Biochemist: The target is a DUF3227 domain-containing protein from a Candidatus Bathyarchaeota archaeon: MTETEELFNNILIEAIDEGLLILSESGREVVYFHLHNFYGLKKEDIPKNLVTFLNCIRKIFGSGAFVIEKSIIRTLYKKIGLEFSEKEEYDFIKCLDALKEHFRKGL

The starting nanobody, numbered sequentially along its chain, is: EVQLVESGGGLVQAGGSLRLSCVASGINPDLLNTAWYRQPPGNERDWVATIVEGFTIYADSVKGRFTVSRDNAKNTLYLQMNSLEPEDTATYYCWDFTRDIWGQGTLVTVSS

Predicted structure:
Amino acid sequence: MTETEELFNNILIEAIDEGLLILSESGREVVYFHLHNFYGLKKEDIPKNLVTFLNCIRKIFGSGAFVIEKSIIRTLYKKIGLEFSEKEEYDFIKCLDALKEHFRKGL
Amino acid sequence: EVQLVESGGGLVQAGGSLRLSCVASGINPDLLNTAWYRQPPGNERDWVATIVEGFTIYADSVKGRFTVSRDNAKNTLYLQMNSLEPEDTATYYCWDFTRDIWGQGTLVTVSS
């Protein structure tokens, strides 16, 4: 993993942390607990296992998981210095891949 | 061990109301982190609503018609279902996702 990729992944972890705060601090910790205990995924490994993370939150929240996904994306835009445009639909994985590529090129 | 039991299902006419209960029992029974799912006849389980530490979110198809509430003294989660439609016909389950425990379900039938 490159130094740039590692930096982006750390920023993404921070964005996930902050984006989950819409659930409160205790609600966020419940999500991390569920992810670890039933999906075997630790917080630090989420950037390499985004599909697993997505499946986990979609099981808990159904189609309502989009609120969380959007919160994470919005937070990530802010952290890398981009303006977030409110869209009705975001593909979480494609959006994160595009932001990672933008981040790589801007360094 | 924690057990979940749903009740309150039955036959109701379209436009009517029902209140479902999910009762938790066993060691440290609580319902802080629970979801309601429903399984229409011959179909897969569909998400209805989730409560996480007081944060509640609903499926678009039930928003404004269904309300989740909790009675901590009774270890009971309620699903108040108003303005029921035939498409709400399903077996309704509560799911404690911190313990990964499902109830046995309660059948709701909405006639036209």

Where do they meet?

Structural biologist: On a mostly helical target surface, spanning Leu23 to Phe38 and Lys59 to Val67. All the nanobody's CDRs contribute, as do framework residues Tyr37 and Trp47. The structures and binding effects are all computed, so they may be mistaken.

Biochemist: What about N33R in CDR1, E53M in CDR2 and F97I in CDR3?

Structural biologist: That mutant is expected to be a much weaker binder. Originally, Asn33 and Glu53 meet target Val30, and Phe97 meets target His34 and Ile60. The mutant has no reliable placement, and no single mutation can be blamed.

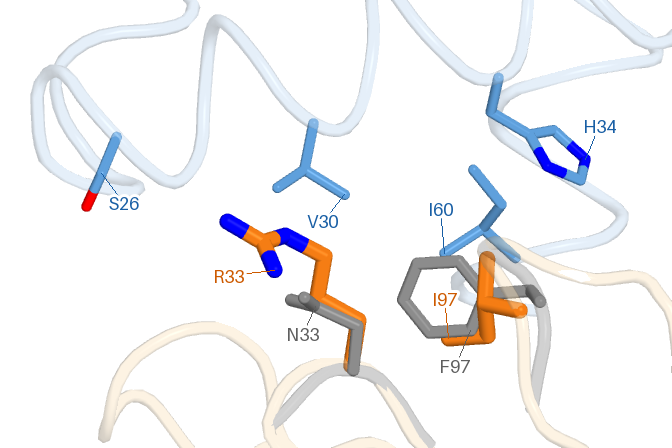
F97I and N33R overlaid on the earlier pose near Ser26, Val30, His34 and Ile60, with old side chains gray, new ones orange and target residues blue. Dashes in these pictures mark polar contacts in a single prediction; the discussion ignores those that don't recur across predictions.

Biochemist: And E53T with I57N, both in CDR2?

Structural biologist: A much weaker binder is expected, with its position uncertain. Ile57 lies against target Gly64 and Val67, which may suit polar asparagine poorly, though Glu53 changes too.

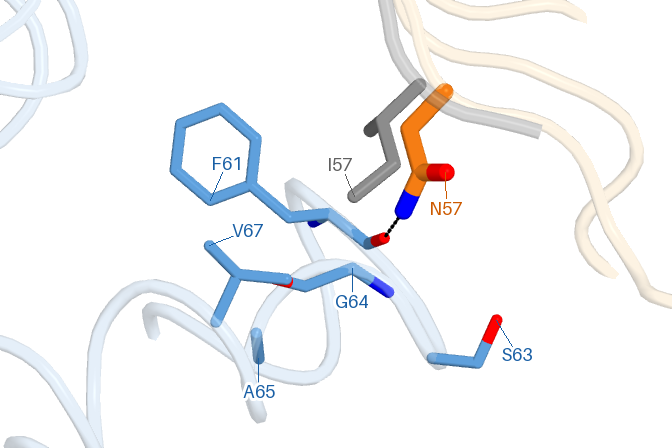
I57N near target Phe61, Gly64 and Val67.

Biochemist: What does V52G do in CDR2?

Structural biologist: It is expected to make a much weaker binder. Valine touches target Gly27 and Phe61, whereas glycine holds no lasting contact. Despite gains elsewhere, binder Thr50 and Glu53 lose packing, suggesting that valine supports its neighbours.

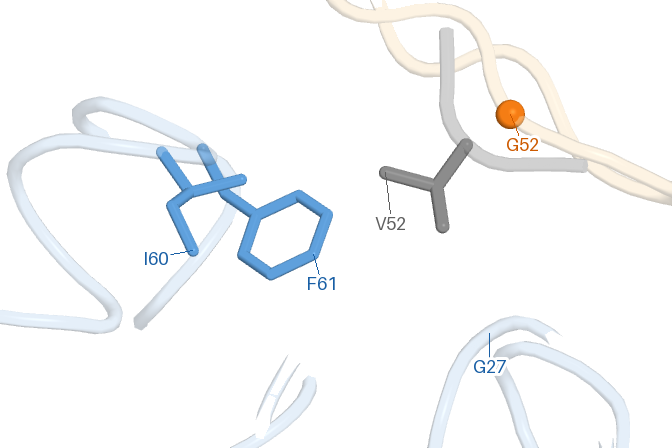
V52G beside target Gly27, Ile60 and Phe61.

Biochemist: How about F55L and I57F in CDR2, with T98L in CDR3?

Structural biologist: This is expected to be a stronger binder, and becomes the best design so far. Leu55 keeps target Leu23, while Phe57 trades target Gly64 and Val67 for Leu23 and Phe61. Leu98 settles against target Phe33, which threonine only grazed. Better hydrophobic packing is plausible, but the credit cannot be divided.

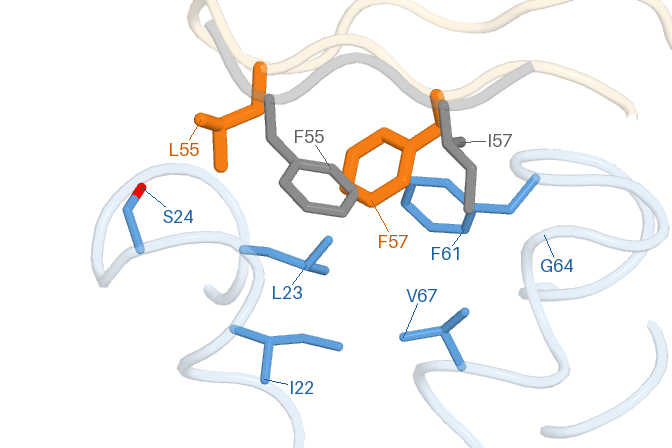
I57F and F55L near target Leu23, Phe61, Gly64 and Val67.

Biochemist: Building on that, A59F in CDR2?

Structural biologist: The expectation is a weaker binder. Like alanine, the ring only brushes target Ser63, and binder Val52 loses target Val30. The added bulk apparently buys nothing.

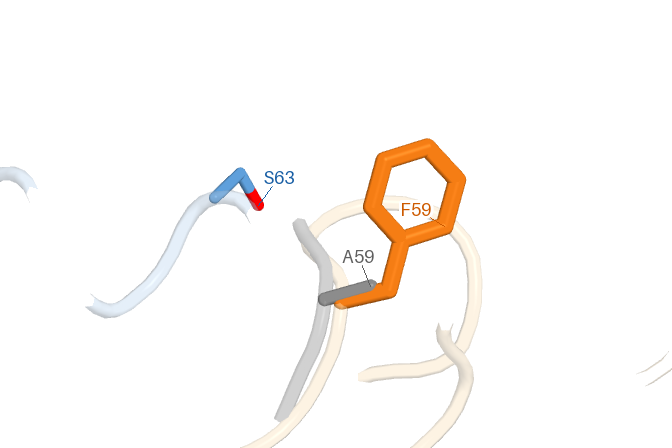
A59F beside target Ser63.

Biochemist: What about F97I alone?

Structural biologist: It gives what is expected to be a stronger binder, so it joins the best design so far. Isoleucine keeps the backbone hydrogen bond to target His34 and the contact with Ile60, and now nestles against His34. Target Val30 passes to binder Leu98. The smaller, branched side chain may fit more snugly.

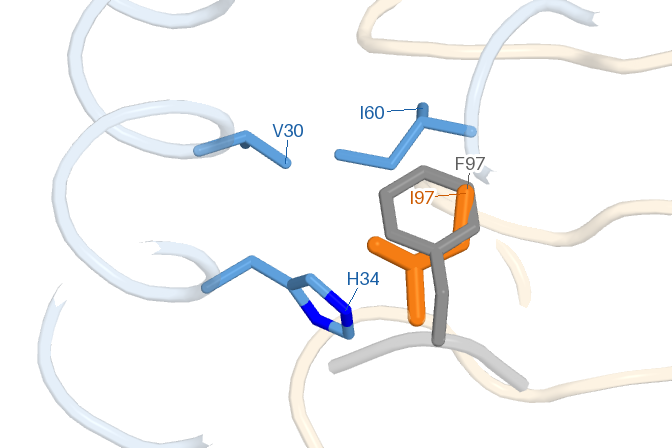
F97I among target Val30, His34 and Ile60.

Biochemist: Then A35T in CDR1, with E53S?

Structural biologist: Expect a much weaker binder. Position 35 stays marginal to target Ile60. Serine keeps glutamate's hydrogen bond to target Ser26 and adds one to Gly27's backbone, but loses the packing along Ser26, Gly27 and Val30. Binder Thr50 also loses Ile60. Hydrogen bonds may not replace that packing.

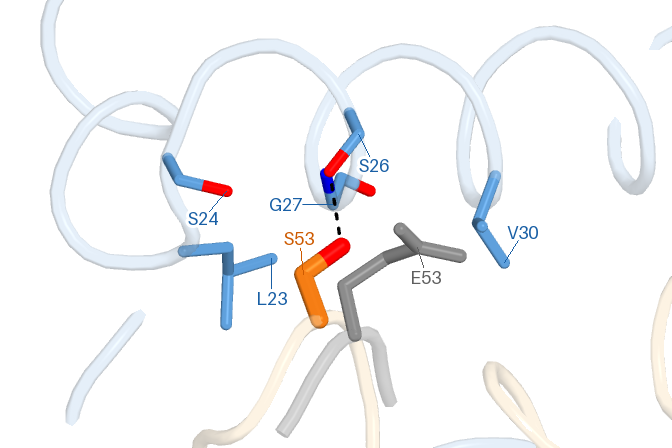
E53S near target Ser26, Gly27 and Val30.

Biochemist: And E53L with I97L?

Structural biologist: They are expected to yield a much weaker binder, with no dependable docking. Leucine cannot make glutamate's side-chain hydrogen bond, and branches differently from the isoleucine beside target His34. Either could matter.

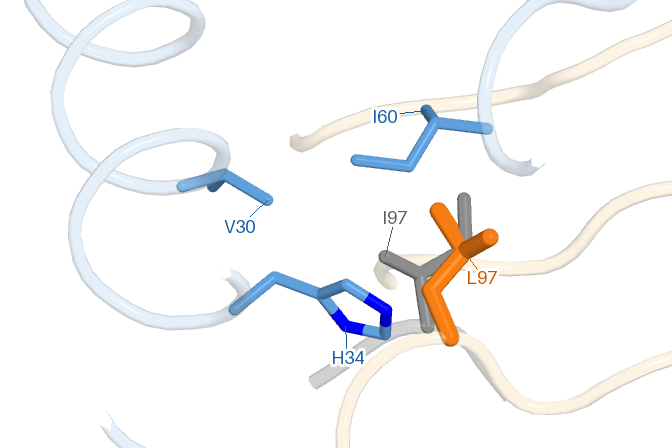
I97L near target Val30, His34 and Ile60.

Biochemist: What happens with L98P?

Structural biologist: The prediction is a much weaker binder, without a clear pose. Leucine covers target Val30 and Phe33. Proline has less reach and restricts the backbone, possibly distorting CDR3.

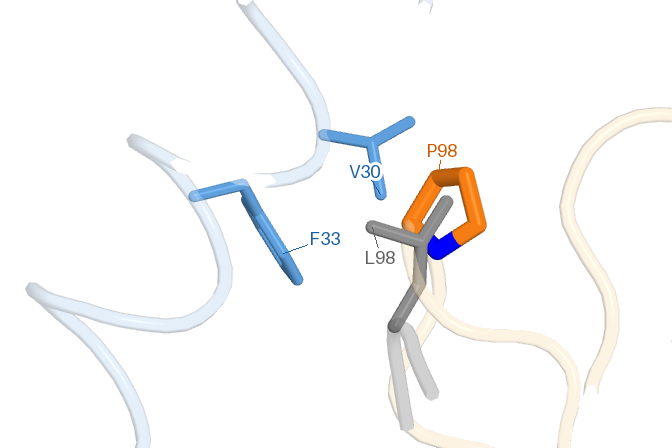
L98P beside target Val30 and Phe33.

Biochemist: Consider T50R in CDR2, with R99P and D100R in CDR3.

Structural biologist: This too is expected to be a much weaker binder, and cannot be placed reliably. Thr50 hydrogen-bonds to target Ile60's backbone and touches Phe61, where arginine may be too large. Arg99 and Asp100, near target Phe38, change as well, obscuring the cause.

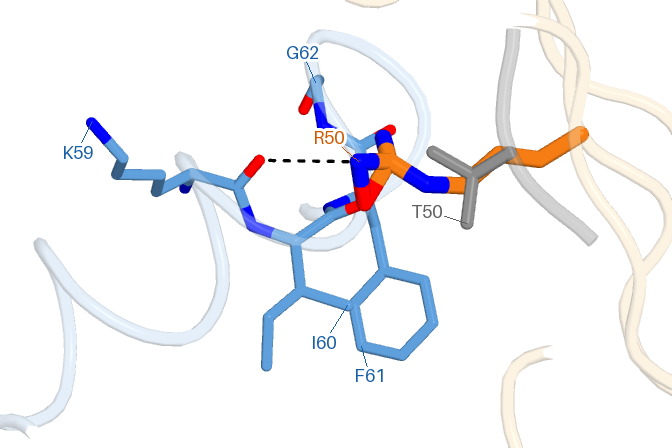
T50R near target Lys59, Ile60 and Phe61.

Biochemist: And T50L with L98S?

Structural biologist: Again, a much weaker binder is expected, its orientation unresolved. The pair removes threonine's hydroxyl beside target Ile60 and leucine's hydrophobic cover for target Val30 and Phe33.

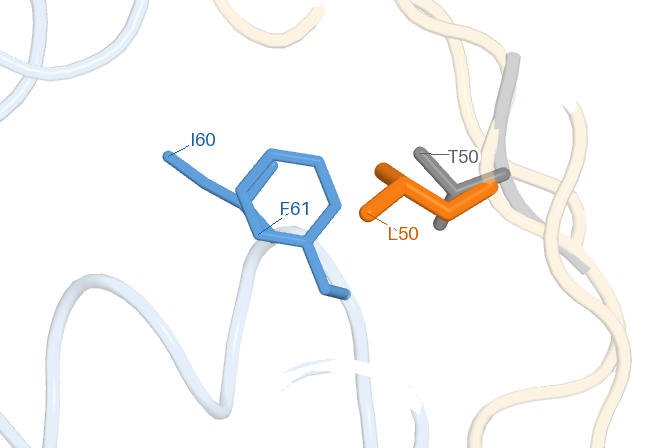
T50L overlaid on the earlier pose beside target Ile60 and Phe61.

Biochemist: What does E53G do alone?

Structural biologist: It is expected to give a weaker binder. Glycine makes a backbone hydrogen bond to target Ser24, but gives up Ser26, Gly27 and Val30. Glutamate's length and polar tip both seem useful.

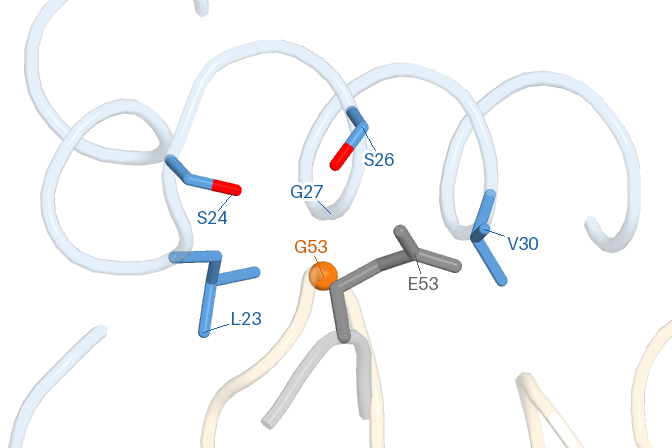
E53G near target Ser24, Ser26, Gly27 and Val30.

Biochemist: How about V52Q, E53V and R99F?

Structural biologist: That combination is expected to be a much weaker binder, lacking a trustworthy pose. It puts a polar group by target Val30 and Phe61 and removes the side chain bonding to Ser26. Arg99 only skims target Phe38, but its replacement cannot be cleared.

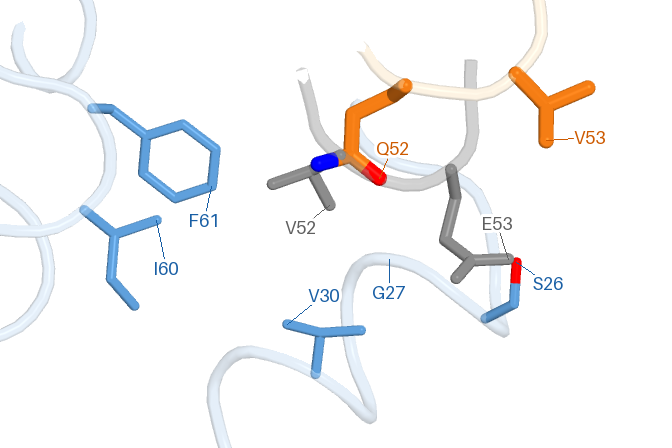
V52Q and E53V overlaid on the earlier pose near target Ser26, Val30 and Phe61.

Biochemist: And L98Y?

Structural biologist: Predicted binding is about the same, so leucine stays. Tyrosine keeps target Phe33 but not Val30. Binder Val52 also loses Val30, while Asp100 gains target His34, so the changes may cancel.

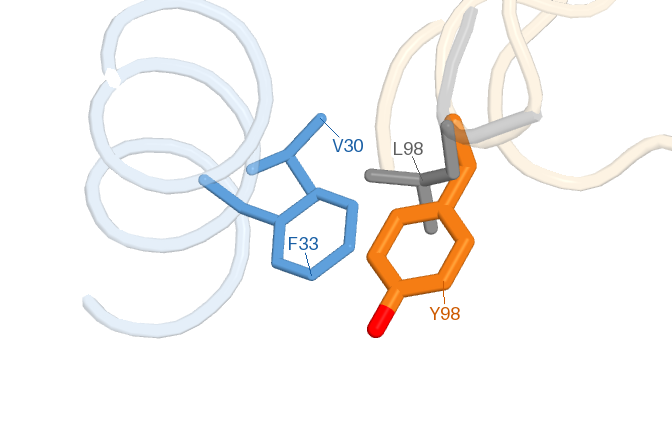
L98Y beside target Val30 and Phe33.

Biochemist: What about T50K, E53I and L55I?

Structural biologist: The mutant is expected to be a much weaker binder, and its docking is unclear. It replaces the residues hydrogen-bonding to target Ile60 and Ser26, which may matter more than reshaping the contact with Leu23.

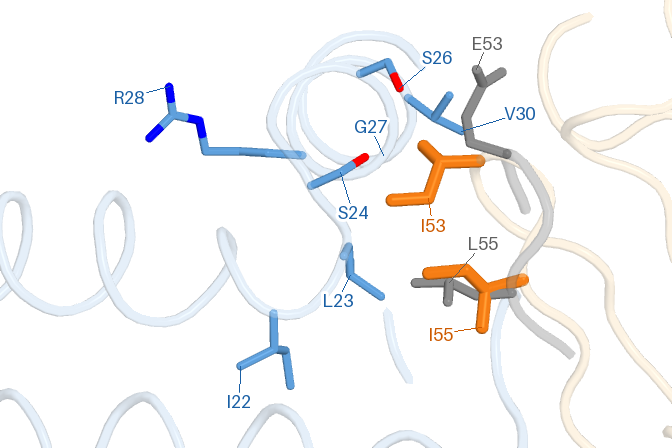
E53I and L55I overlaid on the earlier pose near target Leu23, Ser26 and Val30.

Biochemist: And F57L with Y58L, in CDR2?

Structural biologist: Here a weaker binder is expected. Leu57 keeps target Phe61 but loses Leu23 and Gly64, and position 58 loses its faint touch on Ser63. The ring at 57 probably spans this patch better.

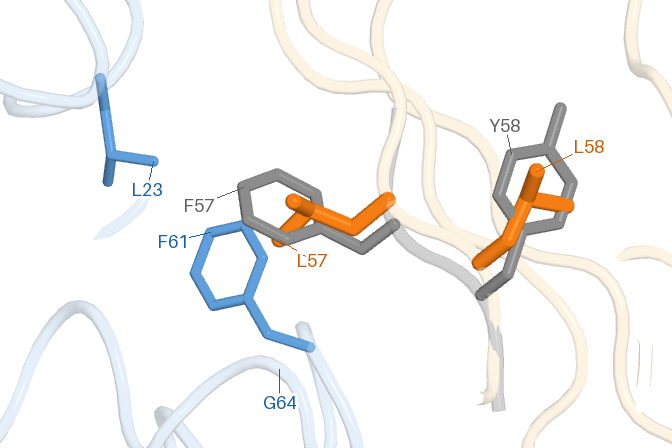
F57L and Y58L near target Leu23, Phe61 and Gly64.

Biochemist: What of N33L, T50L and D100F?

Structural biologist: Together they are expected to make a much weaker binder, with no settled position. Contacts with target Val30, Ile60 and Phe38 are all at stake, so this says little about a ring at 100 by itself.

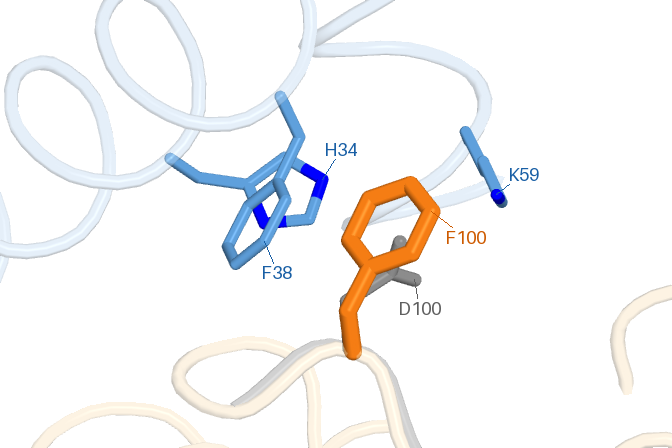
D100F overlaid on the earlier pose near target His34, Phe38 and Lys59.

Biochemist: And L55V with D100W?

Structural biologist: That pair is expected to give a stronger binder, and becomes the best design so far. Val55 retains target Leu23. Aspartate met only target Phe38, whereas tryptophan also reaches His34, Tyr39 and Lys59. A broad ring plausibly suits this aromatic patch, though neither mutation appears alone.

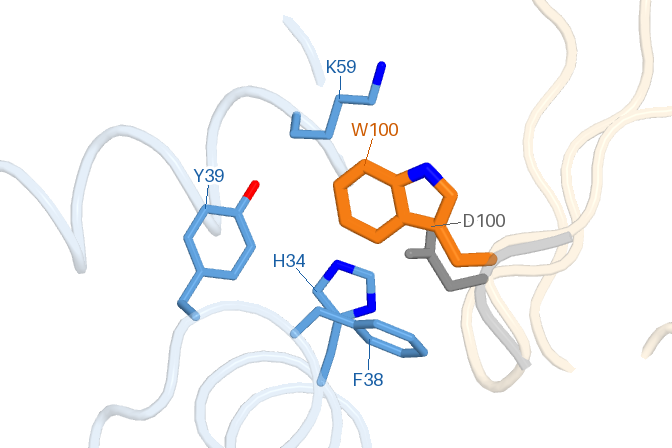
D100W among target His34, Phe38, Tyr39 and Lys59.

Biochemist: From there, N33Y?

Structural biologist: It is expected to be a much weaker binder, with no convincing placement. Asparagine rests against target Val30, where there may be no room for a ring.

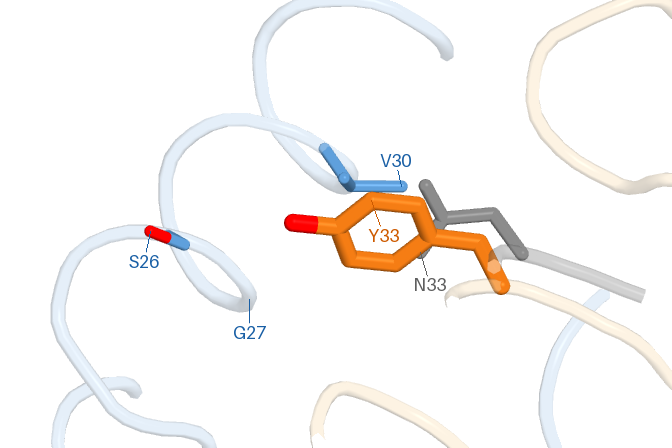
N33Y near target Ser26, Gly27 and Val30.

Biochemist: Which design is best overall?

Structural biologist: The one carrying F55V, I57F, F97I, T98L and D100W. It has a confidently modelled interface and is expected to be a much stronger binder than the start: EVQLVESGGGLVQAGGSLRLSCVASGINPDLLNTAWYRQPPGNERDWVATIVEGVTFYADSVKGRFTVSRDNAKNTLYLQMNSLEPEDTATYYCWDILRWIWGQGTLVTVSS

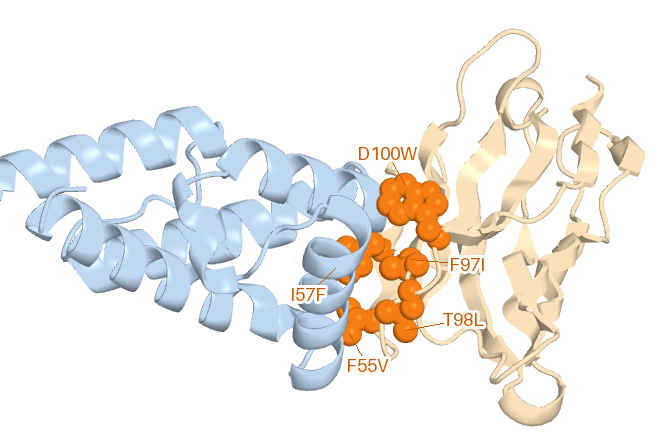
The final complex, with the target pale blue, the binder pale orange and changed side chains as orange spheres.

Biochemist: So what does this target want?

Structural biologist: The predictions favor hydrophobic coverage around a few polar anchors. In CDR2, that means valine at 52 against target Val30 and Phe61, an aliphatic residue at 55 against Leu23, and phenylalanine at 57 spanning Leu23 and Phe61. In CDR3, they favor isoleucine at 97 by target His34 and Ile60, leucine or tyrosine at 98 by Phe33, and tryptophan at 100 by Phe38 and Tyr39. Binder Tyr37, Trp47 and Trp95 contact the target throughout, with no alternatives compared.

They also favor keeping the binder's Asn33, Glu53 and Thr50, although Thr50 only changes alongside other mutations. They disfavor bulky rings at binder positions 33 and 59, glycine at 52 or 53, and proline at 98.